Student: The target is a response regulator from Acidobacteriaceae, possibly a single domain of it: MEKSAPFTVLCVDDEVLGLQIRKALLEHAGFAVITALNGQEALALFQSKNHSIQIVLLDYLMPGMNGGEVALKLRALDPKVPILMHTACVDLPDEVRGLVDDVLSKGEGPQALLHRMQQVLEASQLAAKRGK

The starting minibinder is: DDDEEDFKKAKEKILEIFQRALEIIKTAKSPEELEEEMTELIKELAEVLREFAKNVSERNKEYKEEFKYYIRDFIEFIELFIEKRREQQ

Backbone model:
Amino acid sequence: MEKSAPFTVLCVDDEVLGLQIRKALLEHAGFAVITALNGQEALALFQSKNHSIQIVLLDYLMPGMNGGEVALKLRALDPKVPILMHTACVDLPDEVRGLVDDVLSKGEGPQALLHRMQQVLEASQLAAKRGK
Amino acid sequence: DDDEEDFKKAKEKILEIFQRALEIIKTAKSPEELEEEMTELIKELAEVLREFAKNVSERNKEYKEEFKYYIRDFIEFIELFIEKRREQQ
Repeated sequence: MEKSAPFTVLCVDDEVLGLQIRKALLEHAGFAVITALNGQEALALFQSKNHSIQIVLLDYLMPGMNGGEVALKLRALDPKVPILMHTACVDLPDEVRGLVDDVLSKGEGPQALLHRMQQVLEASQLAAKRGK
Repeated sequence: DDDEEDFKKAKEKILEIFQRALEIIKTAKSPEELEEEMTELIKELAEVLREFAKNVSERNKEYKEEFKYYIRDFIEFIELFIEKRREQQ
């Protein structure tokens, strides 16, 4: 990887094991990774001036504040931040789908995750370069 | 509930194995040594999966499905790292 500054990913999931595996996968691929175990922690980290988060990887099924609620609040904070929903849930409500840039099933595996994150980031950077 | 406790114990065991895998990745001197050490960890992982599947009731299919995704992701991460190391040799 020849990037001088890695993209920073905020990974949100209430499951420690999944977050640790995902963190290692993403770091191996060259991302800087910040993890959150719940929506409140995720929102606090997103607003922190210590982090410049370029993409959010967000689980839907979480106790308390679910991923749809997190996505809604993230859109209020930053309408354009890339959000990739990464979930085992097959019945994601249409309004939640409208809040995120893409949805990836946890059944699709690590290669699909890396590819989709790259695609979403590239699309976001192209939009930013066009002065929007 | 007994299934939730069994699931928690299984996840803790997998996390410990995962941390050992990360250490092996840092310290292995060759692709062959890496593959040998990872093969032993994969055998340990398979035992955890077997024990979990034996103990978890059918009504808790969501635990089983989510658990299988974590196992697959773990194995695929390791395989991707081994494959990359071999291509660079």

Every structure here, and every gain, loss or lack of change, is computed rather than measured.

The first round is Glu66Gly + Phe74Leu + Glu76Gln. The binder's Glu66 and Phe74 graze target Glu15 and Ile21, and its Glu76 rests on target Pro110. What happens?

Tutor: Predicted affinity is far lower. No reliable bound arrangement emerges, so there are no new contacts to read, and no single mutation can be blamed. The starting design remains the template.

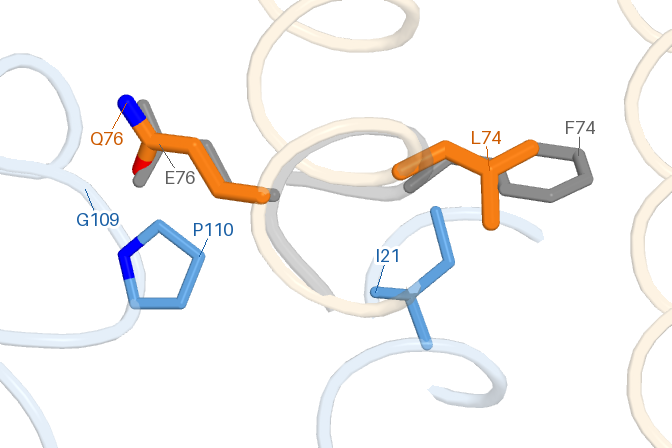
Glu76Gln and Phe74Leu near target Ile21 and Pro110, with old side chains gray, new ones orange and target residues blue. Each close-up shows one of several predicted models, with close polar atoms joined by dashes; only those that persist from model to model count as bonds in the text.

Student: What about Tyr69Arg? This tyrosine, on the binder's third helix, lies against target loop residues Lys106 and Gly107.

Tutor: That gives a predicted gain and becomes the template. Arg69 keeps only the Lys106 contact. Binder Arg72 adds a hydrogen bond to the backbone of target Glu108, and binder Lys84 replaces Phe77 against target His28. Perhaps the flexible arginine lets the helix settle better along the loop.

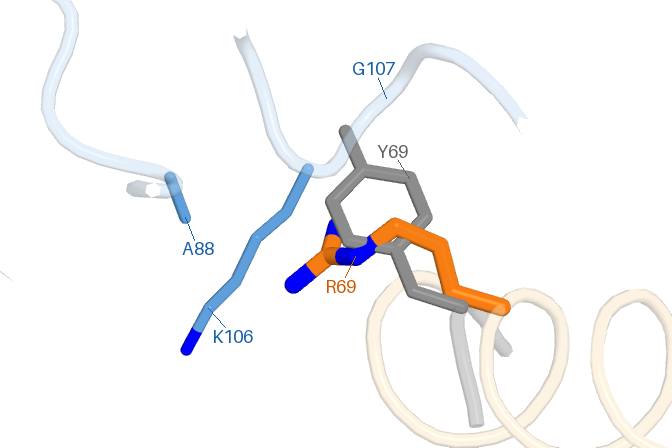
Tyr69Arg beside target Ala88, Lys106 and Gly107.

Student: Next is Phe18Val + Arg72Gly + Phe81His. Phe18 covers target Gln20, Ile21 and Ala24, Arg72 bonds to the target backbone from Lys106 to Glu108, and Phe81 meets target His28.

Tutor: The predicted loss is large, and the binder cannot be placed with confidence. Glycine cannot supply arginine's hydrogen bonds and tends to loosen helices, which may contribute, but its effect is not isolated.

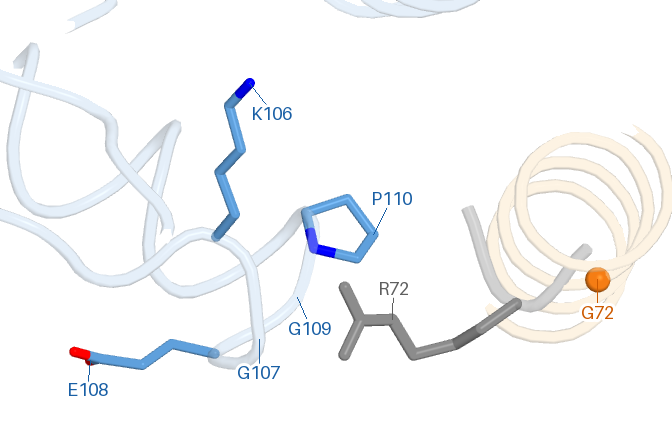
Arg72Gly beside the target stretch from Lys106 to Pro110.

Student: On the binder's first helix, Leu15 nestles against target Leu17 and Gln20. How does Leu15Arg fare?

Tutor: It is predicted to bind more weakly. Arg15 only skims those residues, although binder Tyr70 gains a hydrogen bond to target Glu15. A charged side chain is probably a poor partner for the target's nonpolar Leu17.

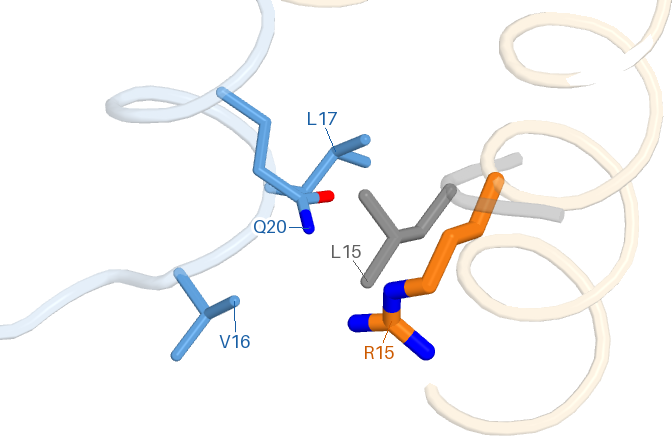
Leu15Arg near target Val16, Leu17 and Gln20.

Student: And Phe74Leu alone? The ring only brushes target Ile21.

Tutor: It is predicted to destabilize the complex greatly. Leu74 brushes Ile21 too, and binder Leu15 loses target Gln20. Such modest changes hardly explain the result; the ring may support the binder's own helix packing.

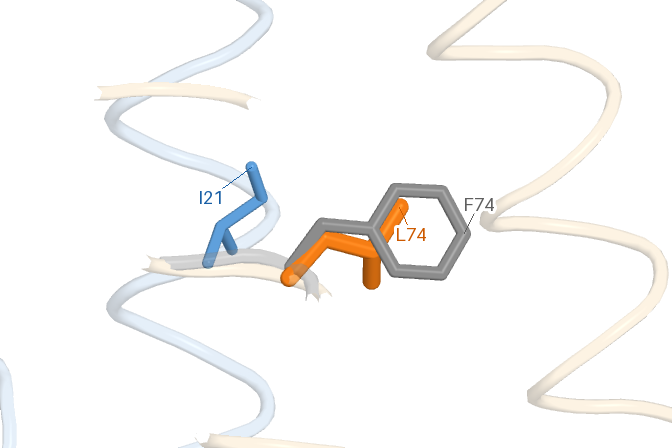
Phe74Leu next to target Ile21.

Student: Phe18Trp changes the ring that lies over target Gln20, Ile21 and Ala24. What follows?

Tutor: Predicted affinity is lower. Trp18 keeps those contacts and hydrogen-bonds to Gln20, and further contacts appear elsewhere. However, binder Lys11 and Leu15 both lose target Leu17, and Leu15 also loses Gln20. The bigger ring may lever that part of the helix away.

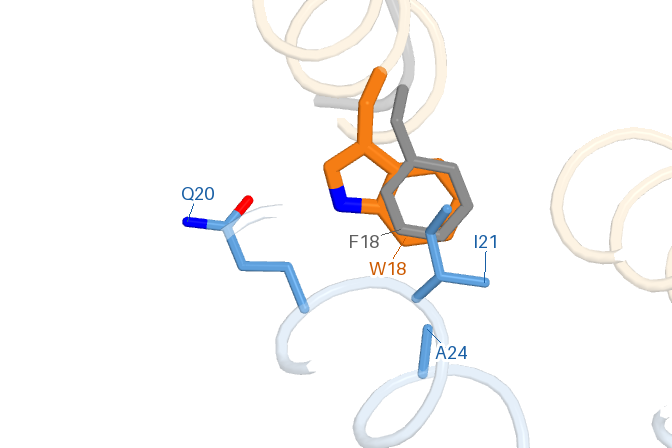
Phe18Trp against target Gln20, Ile21 and Ala24.

Student: Now Tyr70Asn + Leu80Ile + Phe81Ala. On the target, Tyr70 touches Glu15, Leu17 and Gly18, Leu80 touches Gln111, and Phe81 touches His28.

Tutor: Together they are predicted to stabilize the complex, and all three enter the template. Asn70 hydrogen-bonds to Glu15 and stays against Leu17, Ile80 keeps Gln111, and Ala81 scarcely reaches His28. Binder Glu66 and Phe77 now meet target Glu15 and His28, respectively, while binder Lys11 loses Leu17. The amide's pairing with a carboxylate may help, as may the reduced bulk, but the credit cannot be divided.

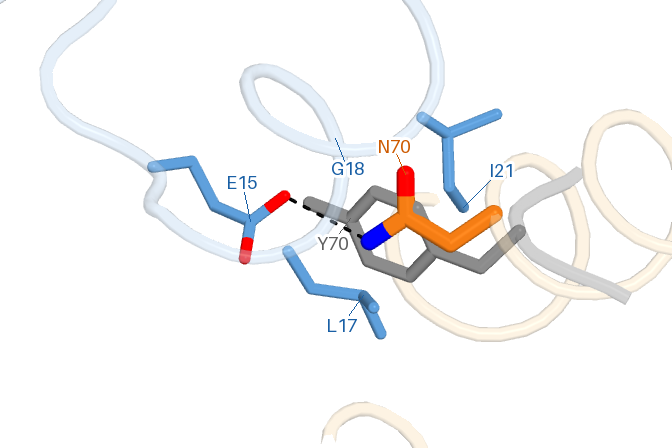
Tyr70Asn among target Glu15, Leu17, Gly18 and Ile21.

Student: Leu15 still sits on target Leu17 and Gln20. What does Leu15Met do?

Tutor: Predicted affinity is essentially unchanged, so the template keeps leucine. Met15 retains both contacts and adds target Val16. Unlike arginine, it presumably preserves the nonpolar character that suits this patch.

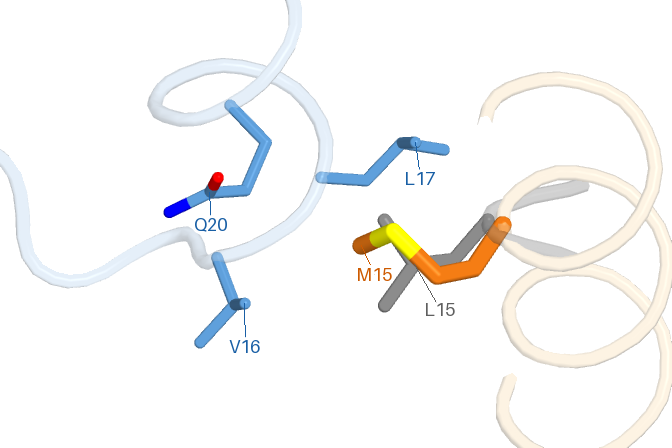
Leu15Met near target Val16, Leu17 and Gln20.

Student: Consider Leu22Glu + Glu66Asp + Arg69His. Leu22 contacts target Ala24, Glu66 lies against the similarly charged target Glu15, and Arg69 leans on target Lys106.

Tutor: This design is predicted to bind far more weakly. Glu22 hardly reaches Ala24, Asp66 has no lasting target contact, and His69 keeps Lys106. Putting a charge where leucine meets a nonpolar surface could be costly, though any of the three may contribute.

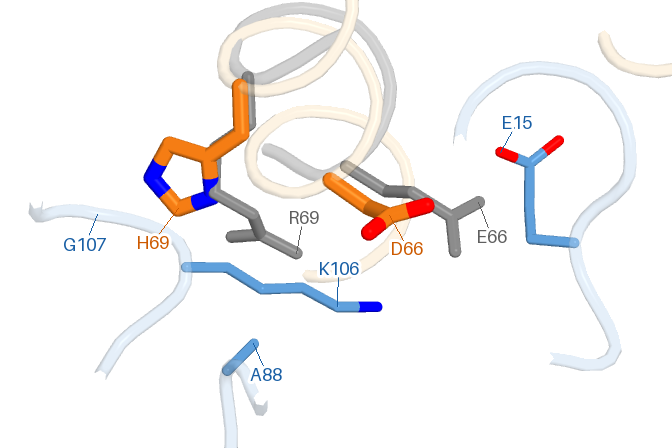
Arg69His and Glu66Asp near target Glu15, Lys106 and Gly107.

Student: What of Asn70Pro + Glu76Tyr + Phe77Tyr? Asn70 bonds to target Glu15 and touches Leu17, Glu76 meets target Pro110, and Phe77 covers target Ala24, Leu25 and His28.

Tutor: A large predicted loss results. Pro70 keeps Leu17 but loses the hydrogen bond. Tyr76 spreads over target Leu25, Pro110 and Gln111, bonding to the last, while Tyr77 keeps the old ring's partners. Proline may distort the helix enough to outweigh the added contacts, but it is not tested alone.

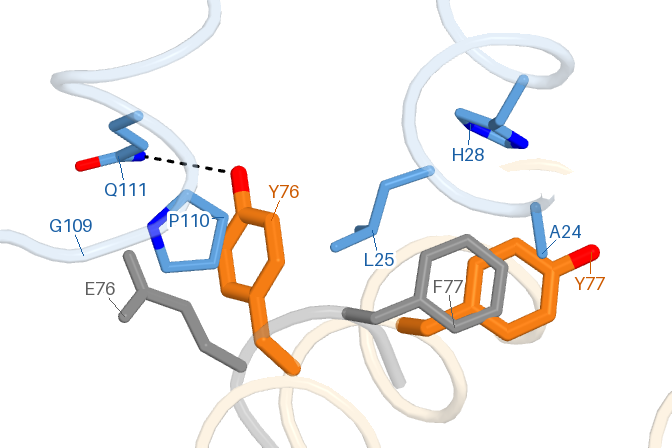
Phe77Tyr and Glu76Tyr near target Ala24, Leu25, His28, Pro110 and Gln111.

Student: Binder Glu4 has no persistent contact with the target. Does Glu4Leu matter?

Tutor: The predicted effect is neutral, and the template stays. Leu4 finds no partner either, probably because it lies too far from the interface.

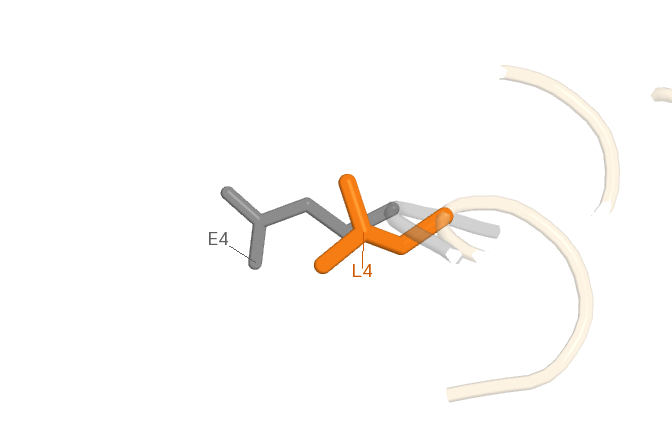
Glu4Leu, with no target residue close enough to show.

Student: Then comes Phe18Leu, again replacing the ring on target Gln20, Ile21 and Ala24.

Tutor: Predicted affinity is much higher, making this the new template. Leu18 keeps Gln20 and Ile21 but gives up Ala24. Meanwhile binder Ile25, Phe67 and Phe74 settle onto target His28, Leu17 and Ile21, respectively. Given the predicted loss with tryptophan, a smaller nonpolar side chain seems to let both binder helices approach the target more closely.

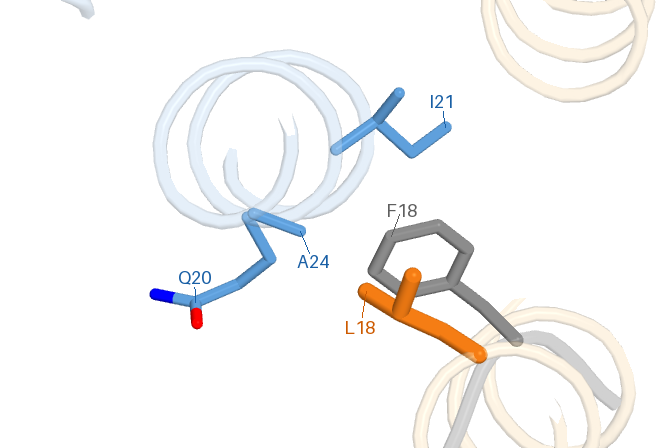
Phe18Leu beside target Gln20, Ile21 and Ala24.

Student: How about Glu58Asp, in a binder loop that makes no regular contact with the target?

Tutor: Predicted affinity holds about level, and the mutation is not kept. Asp58 also stays clear of the target, so shortening the side chain likely matters little.

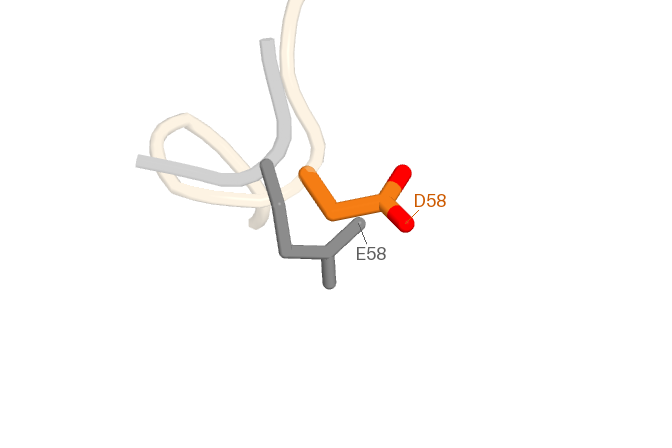
Glu58Asp, with no target residue within drawing range.

Student: Next, Glu76Trp + Ile80Gly + Lys84Met. Glu76 touches target Gly109 and Pro110 and bonds to the Gln111 backbone. Ile80 rests on target Pro110 and Gln111, and Lys84 lies against target His28, bonding to its backbone.

Tutor: The set is predicted to destabilize the complex. Trp76 reaches target Leu25, Pro110, Gln111 and Leu114, Gly80 merely grazes His28, and Met84 stays against it. The backbone bonds from positions 76 and 84 vanish, and binder Ile25 and Ala81 lose His28. These losses may together outweigh tryptophan's broader coverage.

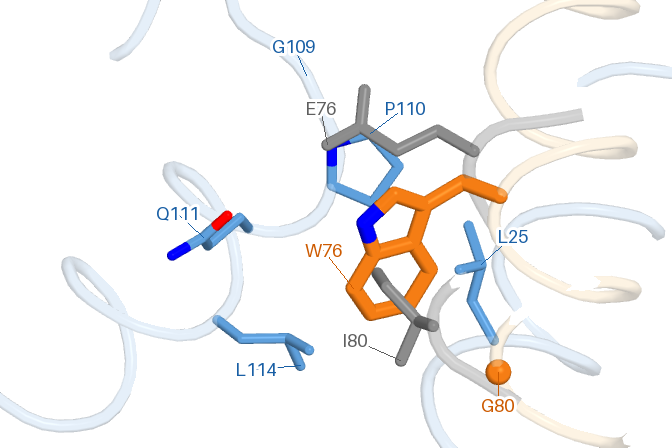
Glu76Trp and Ile80Gly near target Leu25, Pro110, Gln111 and Leu114.

Student: And Leu18Ile + Arg72Tyr + Phe74Tyr? Leu18 contacts target Gln20 and Ile21, Arg72 bonds to the backbone of target Lys106 and Gly107, and Phe74 sits on target Ile21.

Tutor: Predicted affinity is far lower, with no trustworthy placement of the binder. Losing arginine's bonds, burying a hydroxyl or changing the branching at position 18 could each be responsible.

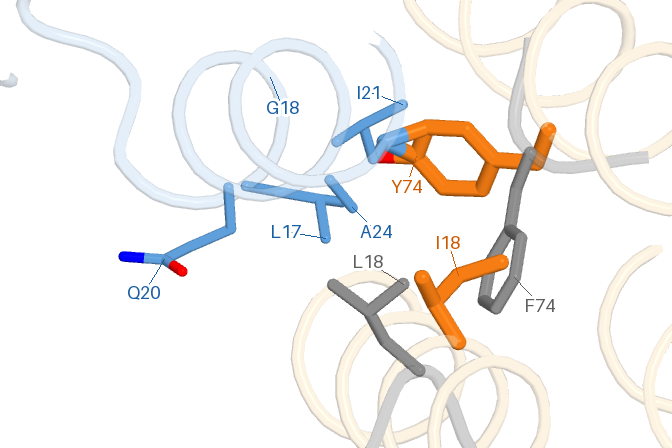
Leu18Ile and Phe74Tyr near target Leu17, Gln20, Ile21 and Ala24.

Student: What does Asp3Glu do? Binder Asp3 has no stable partner on the target.

Tutor: There is no appreciable predicted change, so the template stands. Glu3 has no partner either, and keeping the same charge far from the target probably alters little.

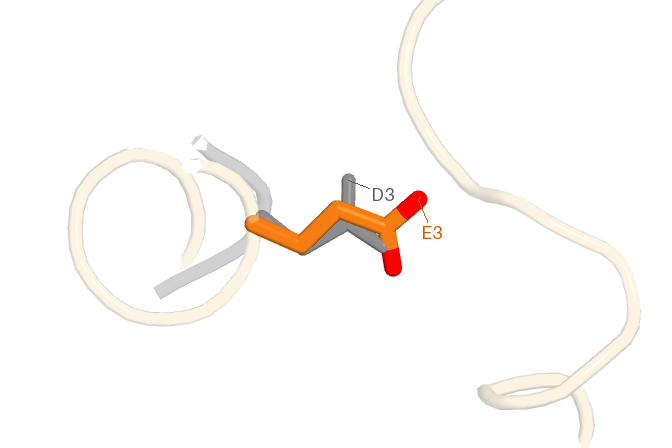
Asp3Glu, with no target residue near enough to appear.

Student: Which design comes out best overall?

Tutor: The one carrying Phe18Leu + Tyr69Arg + Tyr70Asn + Leu80Ile + Phe81Ala. It is predicted to bind far more tightly than the start, with a confidently modelled interface: DDDEEDFKKAKEKILEILQRALEIIKTAKSPEELEEEMTELIKELAEVLREFAKNVSERNKEYKEEFKRNIRDFIEFIEIAIEKRREQQ

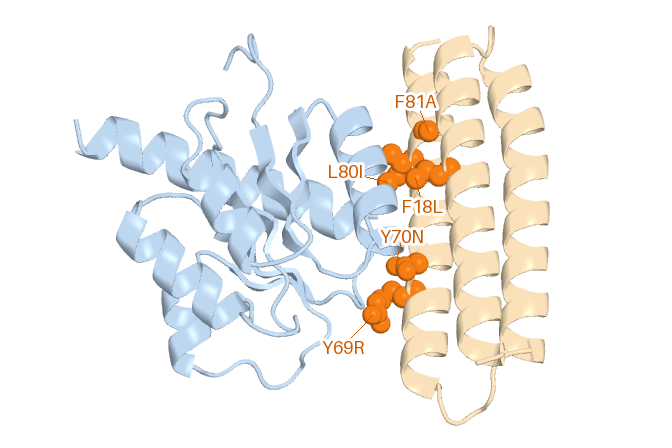
The final complex, with the target pale blue, the binder pale orange and side chains that differ from the start as orange spheres.

Student: So what does this target want from a binder?

Tutor: The predictions favor a snug nonpolar face against the target helix bearing Leu17, Ile21, Ala24 and His28. In the binder, that means leucine rather than a large ring at 18, leucine or methionine at 15, and phenylalanine at 74, with Ile14, Leu22, Ile25, Phe67 and Phe77 extending the surface.

Around that face, they favor arginine at binder position 69, beside target Lys106, and side chains that can hydrogen-bond: Asn70 to target Glu15, Arg72 to the backbone of target Lys106 and Gly107, and Glu76 and Lys84 to the backbones of target Gln111 and His28. The evidence for those bonding residues, and for binder Ile80 and Ala81, comes only from combined mutations.

The predictions argue against arginine at 15, tryptophan at 18 and leucine at 74, and less certainly against a charge at 22 or glycine and proline within the third helix. The mutations away from the interface make little predicted difference, and extra contacts at one position do not by themselves mean higher predicted affinity.